Student: Which surface of the target, the DNA polymerase III chi subunit from Gammaproteobacteria, does this 92-residue minibinder cover?

Target: MVSVNFYILPDDQISSLQQYACKIAEKNWLSGKRVLIQTDSEGASRQLDELLWNVRKDSFIPHGIATLEAPDRQQPILLSHQKVTDTDFQHIINLSSRTSDINTQPDTTEPAAQNSPLNELVIDELLNQNEQRKQTGRLHYKIYRDLGYTLQHHTLESIHD

Starting binder: MKTKKEIVEELRDRLKEVLDKYLEVEGLTEEEALNDPEVSVSARAAAWALEAADRFLVKEASESKYEKLGEAMSSLIERLEEELEELEEENQ

A model of the two together, with the target as the first chain:
């Protein structure tokens, strides 16, 4: 089962989207989930890397930027502007113009896997008041709807709460 | 005075000692601390912070990253020591 949450932020600032993405990523890692943050560029990934290092003075949020030659041990929060082949994410935070459907397929059709509670995936699509981003969101909504995903909307009044 | 890298080296050694004791008391492995969501958040964060310290010390990180990691490791040492005290009280 795949659930999609559209979060609509009240301003048009990319920095607000990035700050909210870091908040969601930390919350989900703390609850035991592996998190992917999808970005549109290497530069956007580096901006998020800097934000994750600077969330709080004494915080440690383990994360990494995906590379073609990533190390043996995968980071629990992964930043990527490219398609990743990993299938063990429970949470995807999408800041990109691409949908997240590429990495949402179940691992296996084996009966034992169907009895597992690990079939759930949550996708957070982050939108704001920028017109191009809103249009991207409408496109993503249609794609996820046609895939049969469960869709919800959340209009935010502030990212600081 | 000590450089930020030297502080990280010292904190790495101390955090490793505290984490190893925590894992022994709980009957857990380092692999479980890195990968098992049922393990304490403090222990999981400590395991990943030790991995980051090893990477930074081999690859030479920026002074800012050494500073941030050192602050996090100091906090994790304190939190793990508190958790160990609670576990000792529960076992009594």
């Amino acid at each position: 089962m795949v659930s999609v949450n559209f979060y609509i932020l009240p301003d048009d600032q990319i920095s607000s989207l990035q700050q909210y993405a870091c908040k969601i990523a930390e919350k989900n890692w703390l609850s035991g989930k592996r998190v992917l943050i999808q970005t549109d560029s290497e530069g956007a990934s580096r901006q998020l890397d800097e934000l994750l290092w600077n969330v709080r003075k004494d915080s440690f949020i383990p994360h990494g930027i995906a590379t073609l030659e990533a190390p043996d041990r995968q980071q629990p929060i992964l930043l990527s502007h490219q398609k990743v082949t990993d299938t063990d994410f429970q949470h995807i935070i999408n800041l990109s113009s691409r949908t997240s459907d590429i990495n949402t397929q179940p691992d296996t059709t084996e009966p034992a896997a169907q009895n597992s509670p690990l079939n759930e995936l949550v996708i957070d699509e982050l939108l704001n008041q920028n017109e191009q981003r809103k249009q991207t969101g409408r496109l993503h909504y249609k794609i996820y709807r046609d895939l049969g995903y469960t869709l919800q909307h959340h209009t935010l009044e502030s990212i600081h709460d | 005075m000590k450089t930020k890298k030297e502080i990280v080296e010292e904190l790495r050694d101390r955090l490793k000692e505290v984490l190893d004791k925590y894992l022994e008391v709980e009957g857990l492995t380092e692999e479980e601390a890195l990968n098992d969501p049922e393990v304490s958040v403090s222990a999981r964060a400590a395991a990943w912070a030790l991995e980051a310290a090893d990477r930074f010390l081999v690859k030479e990180a920026s002074e800012s990253k050494y500073e941030k990691l050192g602050e996090a490791m100091s906090s994790l040492i304190e939190r793990l020591e508190e958790e160990l005290e609670e576990l000792e009280e529960e076992n009594q």

Tutor: A patch around target W53 and F60, flanked by W29 to G32 and the loop from R73 to P76. Every structure and binding effect here is computed, not observed. Each variant is compared with the template, the best design so far.

Student: Before I order the binder swaps A to R at position 49 and A to L at position 72, are they predicted to hurt binding?

Tutor: Yes, badly. Both alanines rest on target F60, and the variant has no reliable pose. Larger side chains probably crowd that ring.

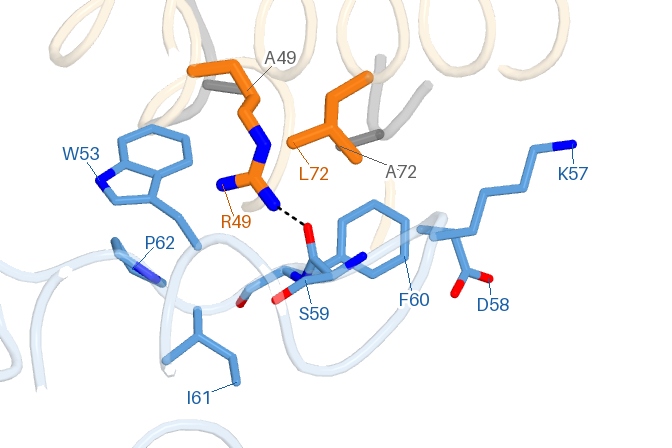
A to R at 49 and A to L at 72 around target F60, with old side chains gray, new ones orange and target residues blue. The close-ups each come from a single predicted structure, whose polar contacts are dashed; the text goes by what most predictions agree on, which may be fewer bonds.

Student: Do L to I at position 34 and K to N at position 65 make the modelled binder stickier?

Tutor: No, less sticky. Neither residue at 34 keeps a target contact. N65 loses lysine's salt bridge with target D49 and only grazes W53, while binder R44 loses a hydrogen bond to target W29. Either loss may contribute.

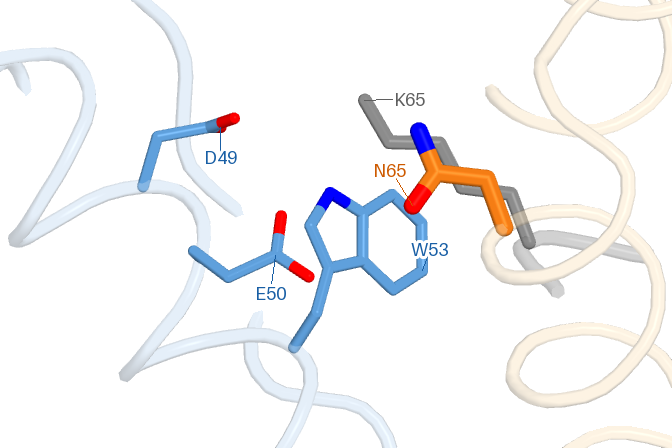
K to N at 65 beside target D49, E50 and W53.

Student: How would you classify the predicted effect of L to E at position 34 with F to I at position 56?

Tutor: Detrimental. Position 34 stays clear of the target, and I56 touches target W53 as phenylalanine does. An aromatic ring may suit tryptophan better, but the contacts don't settle it.

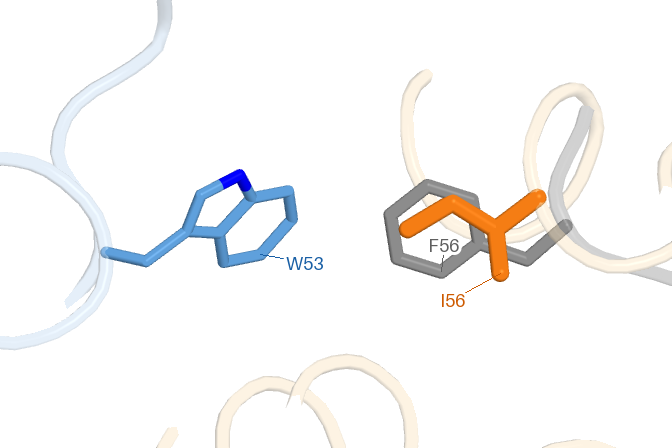
F to I at 56 beside target W53.

Student: Are R to K at position 44 and K to E at position 65 expected to enhance or reduce affinity?

Tutor: Expected to enhance it, so this becomes the template. K44 lies against target W29 and L30 without arginine's backbone hydrogen bonds, and E65 gives up the bridge to target D49. Among other shifts, binder W48 reaches target W29 and binder R55 hydrogen-bonds to target Q75, which may compensate.

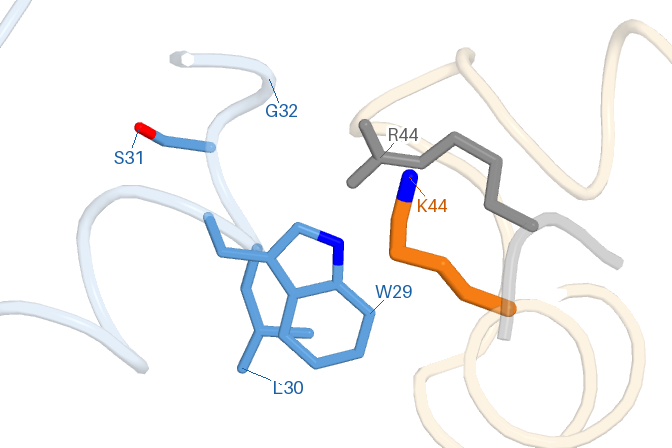
R to K at 44 beside target W29 to G32.

Student: Would K to N at position 59 and L to V at position 69 hurt predicted binding?

Tutor: Yes, greatly, leaving no dependable pose. K59 only brushes target D72, whereas L69 nestles against target W53 and F60. I suspect valine is too short to reach them.

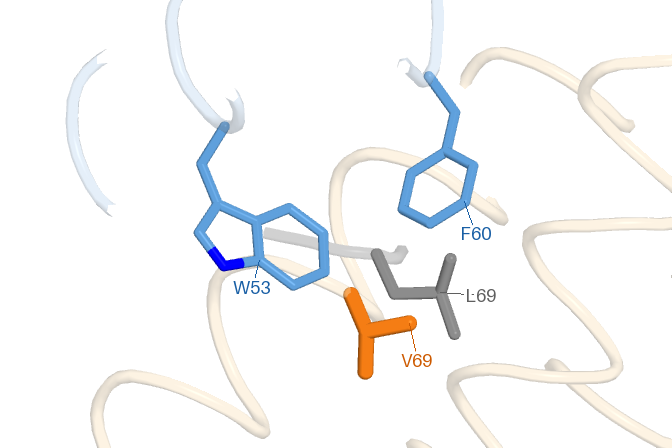
L to V at 69 beside target W53 and F60.

Student: Is the model stickier with P to W at position 37 and L to H at position 76?

Tutor: No, far less sticky, with no convincing placement. P37 sits against target S31, and L76 against target S59. Tryptophan's bulk or histidine's polarity could spoil the fit.

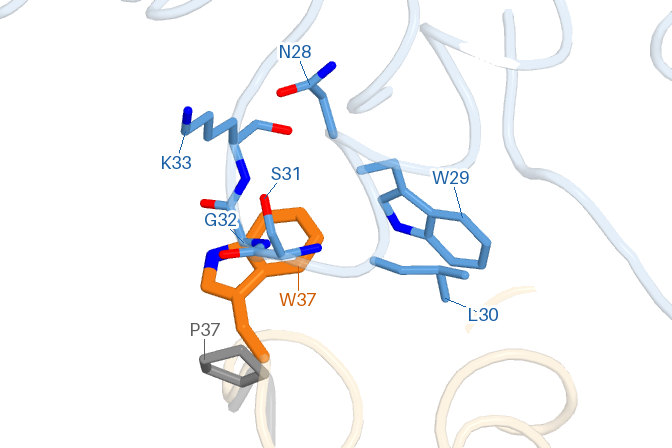
P to W at 37, overlaid on the template's pose, beside target N28 to K33.

Student: Classify P to Q at position 37 with L to Y at position 76: enhancing, neutral or detrimental?

Tutor: Strongly detrimental, by prediction. The same contacts are at stake, and the pose is again uncertain. Proline's rigidity may shape the binder's loop, or tyrosine may be too large.

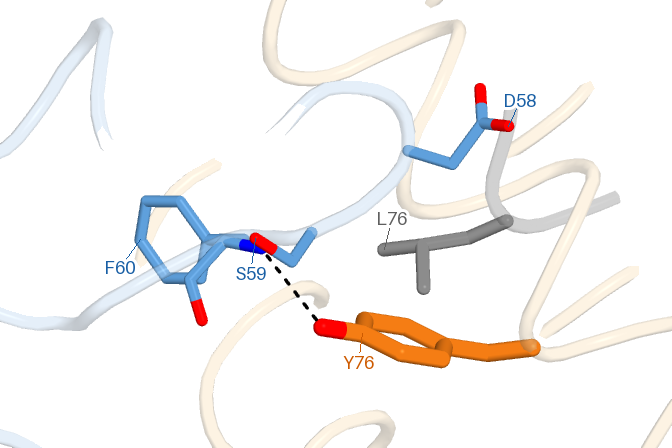
L to Y at 76 beside target D58, S59 and F60.

Student: Which way should R to N at position 55 and K to S at position 68 move affinity?

Tutor: It's expected to fall sharply. R55 forms a salt bridge with target D72 and a hydrogen bond with Q75, whereas N55 hydrogen-bonds to D72 and touches P71. S68 keeps target W53 but loses the bridge to E50. Dropping both charge pairs may be costly.

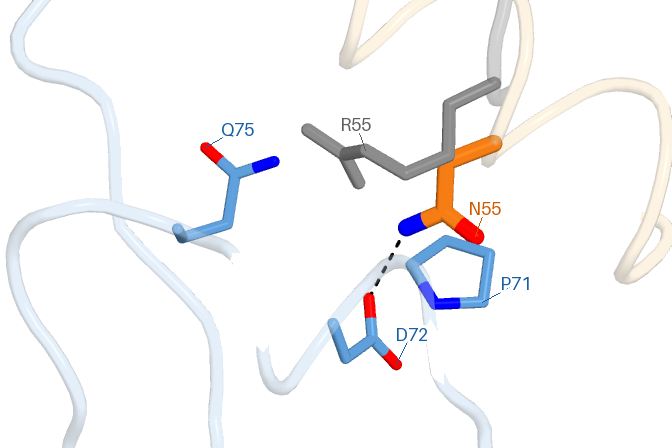
R to N at 55 beside target P71, D72 and Q75.

Student: Before I order N to T at position 35 with K to R at position 44, does predicted binding suffer?

Tutor: No, it improves, and this is the new template. Position 35 has no lasting target contact either way. Arginine regains its hydrogen bonds to the backbone of target W29 and L30, while binder E31 and L34 engage target R73. These gains plausibly help, though neither swap is isolated.

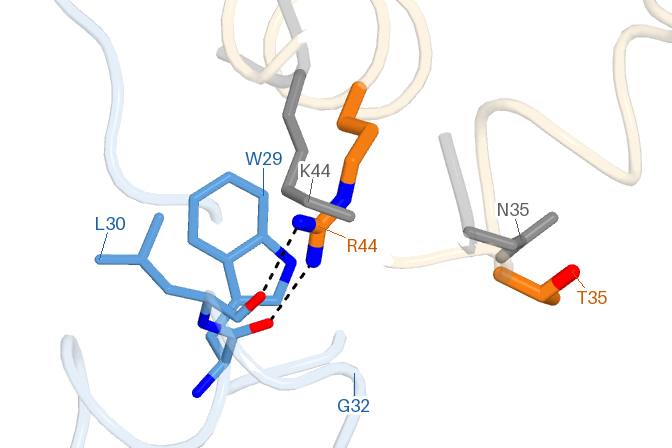
K to R at 44 and N to T at 35, with target W29, L30 and G32.

Student: Do L to I at position 34 and R to D at position 55 make it stickier?

Tutor: No, much less sticky in the model. L34 touches target R73, and R55 hydrogen-bonds to that residue's backbone while lying against P71 and Q74. Neither replacement holds a contact, and binder E31 loses its bridge to R73, so the grip on this loop apparently slips.

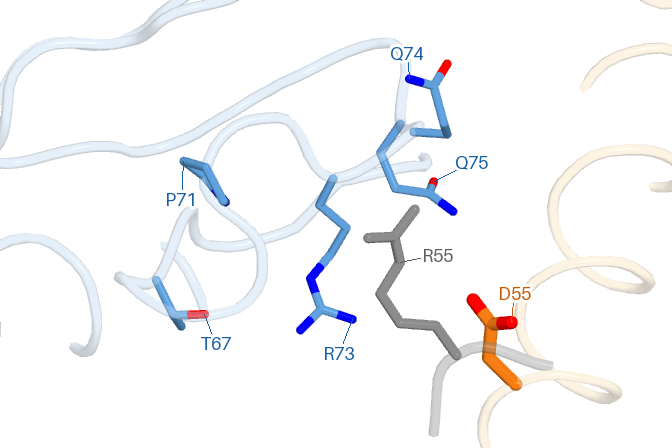
R to D at 55 near target P71, R73 and Q74.

Student: What class of effect is predicted for E to K at position 31 with L to N at position 69?

Tutor: Severely detrimental, without a trustworthy pose. Lysine puts a positive charge where glutamate pairs with target R73, and asparagine replaces leucine's hydrophobic contact with target W53. Either could be responsible.

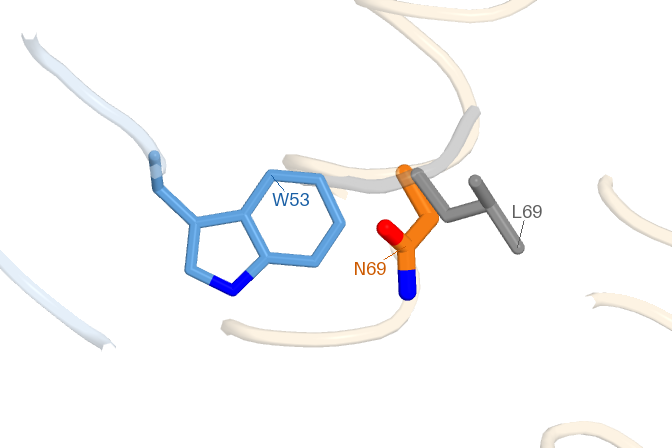
L to N at 69, overlaid on the template's pose, beside target W53.

Student: Are R to Y at position 55 and K to D at position 68 expected to raise or lower affinity?

Tutor: Expected to raise it, so both enter the template. Yet Y55 merely skims target A70, giving up arginine's loop contacts, and D68 keeps target W53 but loses the bridge to E50. The contacts don't explain this gain, though a positive charge seems dispensable at both positions.

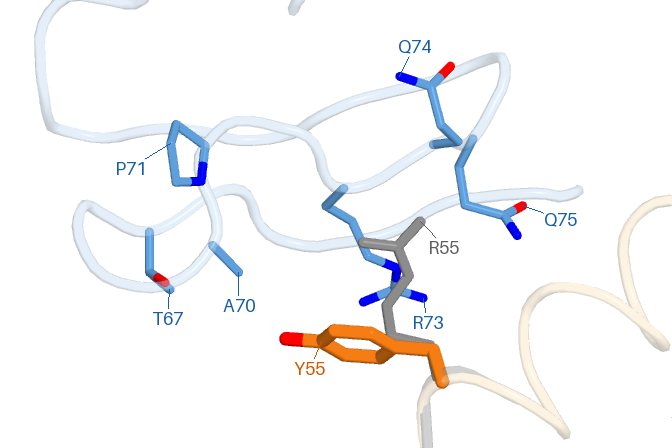
R to Y at 55 near target A70, P71 and R73.

Student: Would E to R at position 51 and A to V at position 52 hurt predicted binding?

Tutor: Yes, considerably. Both positions only graze the target before and after, but V52 now approaches target W53, F60 and P71 as well as Q75. Binder W48 loses its backbone hydrogen bond to target Q75, so valine may be wedging the surfaces apart.

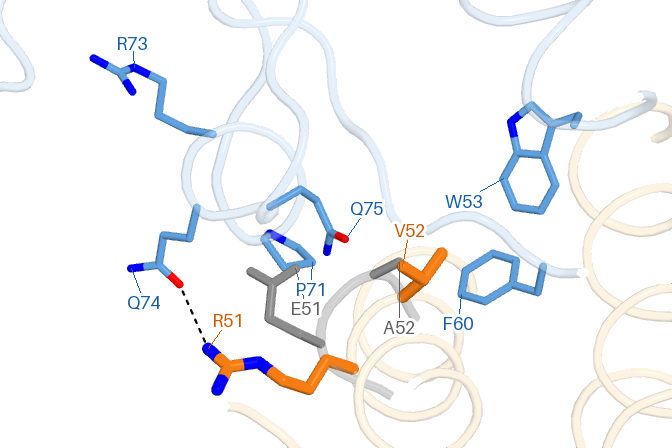
A to V at 52 and E to R at 51 near target W53, F60 and Q75.

Student: Do R to W at position 44 and E to T at position 51 give a stickier prediction?

Tutor: No, far less sticky, with no settled pose. E51 hardly meets the target, so suspicion falls on tryptophan, which cannot reproduce arginine's hydrogen bonds to target W29 and L30 and is much bulkier than lysine.

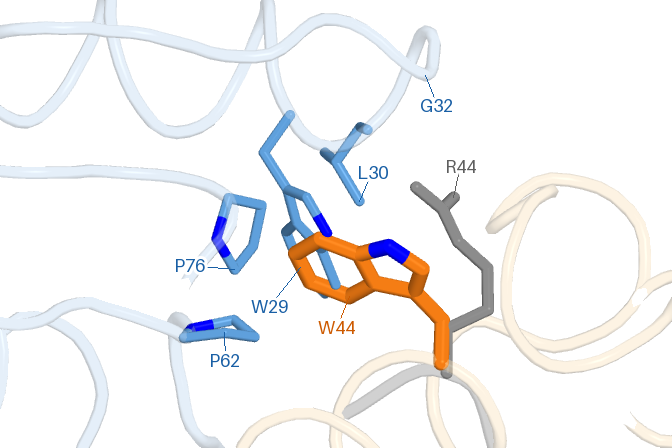
R to W at 44, overlaid on the template's pose, near target W29 and L30.

Student: How do you classify E to R at position 51 with D to S at position 68?

Tutor: Predicted to be about neutral, so the template stays. R51 brushes the target loop much as glutamate does, and S68 still touches target W53. That points to valine at 52 as the earlier problem.

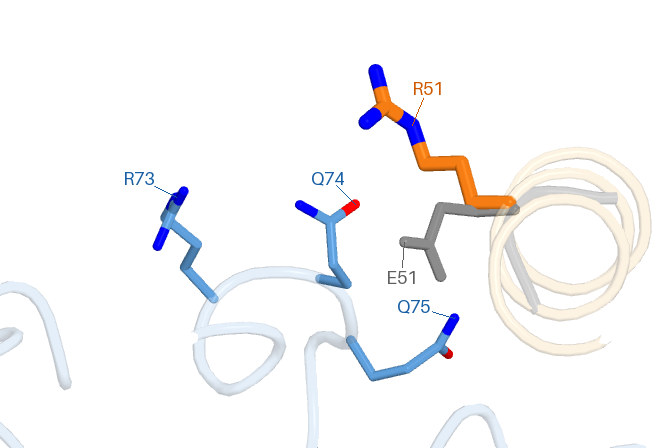
E to R at 51 beside target R73, Q74 and Q75.

Student: Should R to Q at position 44 and A to I at position 45 enhance or reduce affinity?

Tutor: A large reduction is expected, and the pose becomes unreliable. Glutamine may fall short of the target W29 and L30 backbone, while isoleucine may not fit where A45 meets target F60.

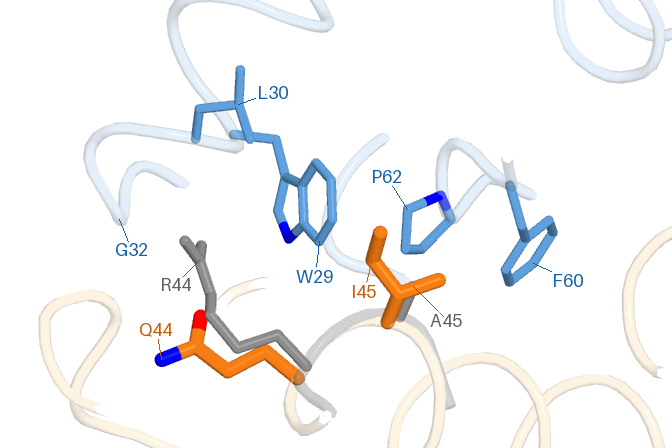
A to I at 45 and R to Q at 44, overlaid on the template's pose, near target W29, L30 and F60.

Student: Before I order A to K at position 49 with F to A at position 56, is binding predicted to suffer?

Tutor: Yes, heavily, and no credible pose emerges. Lysine probably crowds target F60 where alanine fits, and removing phenylalanine's ring takes away a partner for target W53.

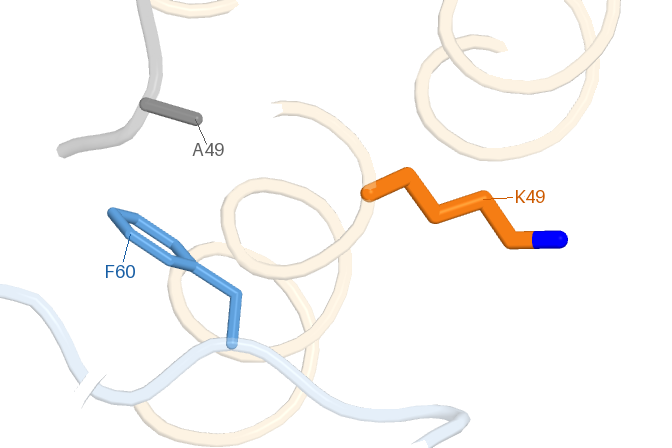
A to K at 49, overlaid on the template's pose, beside target F60.

Student: Is it modelled as stickier with P to N at position 37 and A to V at position 45?

Tutor: No, much less sticky, again lacking a firm pose. Asparagine may loosen proline's fit against target S31 and G32, and even valine may be too big beside target F60.

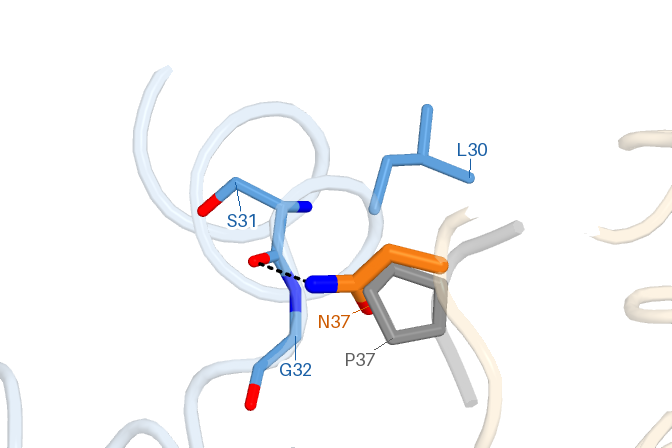
P to N at 37 beside target L30, S31 and G32.

Student: Which design is best overall?

Tutor: The last template, predicted to bind far better than the start, with a confidently modelled interface. It carries N to T at position 35, R to Y at position 55, K to E at position 65 and K to D at position 68.

Final binder: MKTKKEIVEELRDRLKEVLDKYLEVEGLTEEEALTDPEVSVSARAAAWALEAADYFLVKEASESEYEDLGEAMSSLIERLEEELEELEEENQ

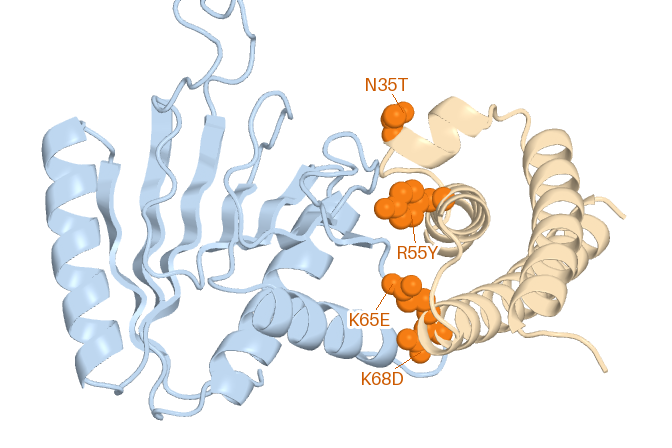
The final complex, with the target pale blue, the binder pale orange and side chains that differ from the start as orange spheres.

Student: What does this target want from a binder?

Tutor: The predictions favor alanines at binder 45, 49 and 72, with L76, around target F60, and hydrophobic F56 and L69 against target W53. They favor P37 against target S31 and G32, and V41 and R44 against W29 and L30, though lysine is workable at 44. Binder W48 covers target P62 and Q74 to P76, and binder R79 pairs with target D58, but neither is varied here.

Binder 51, 65 and 68 look more tolerant. Avoid enlarging those alanines or A52, shrinking 56 or 69, replacing P37, or putting asparagine or aspartate at 55. Since the swaps come in pairs, each single-position preference remains an inference.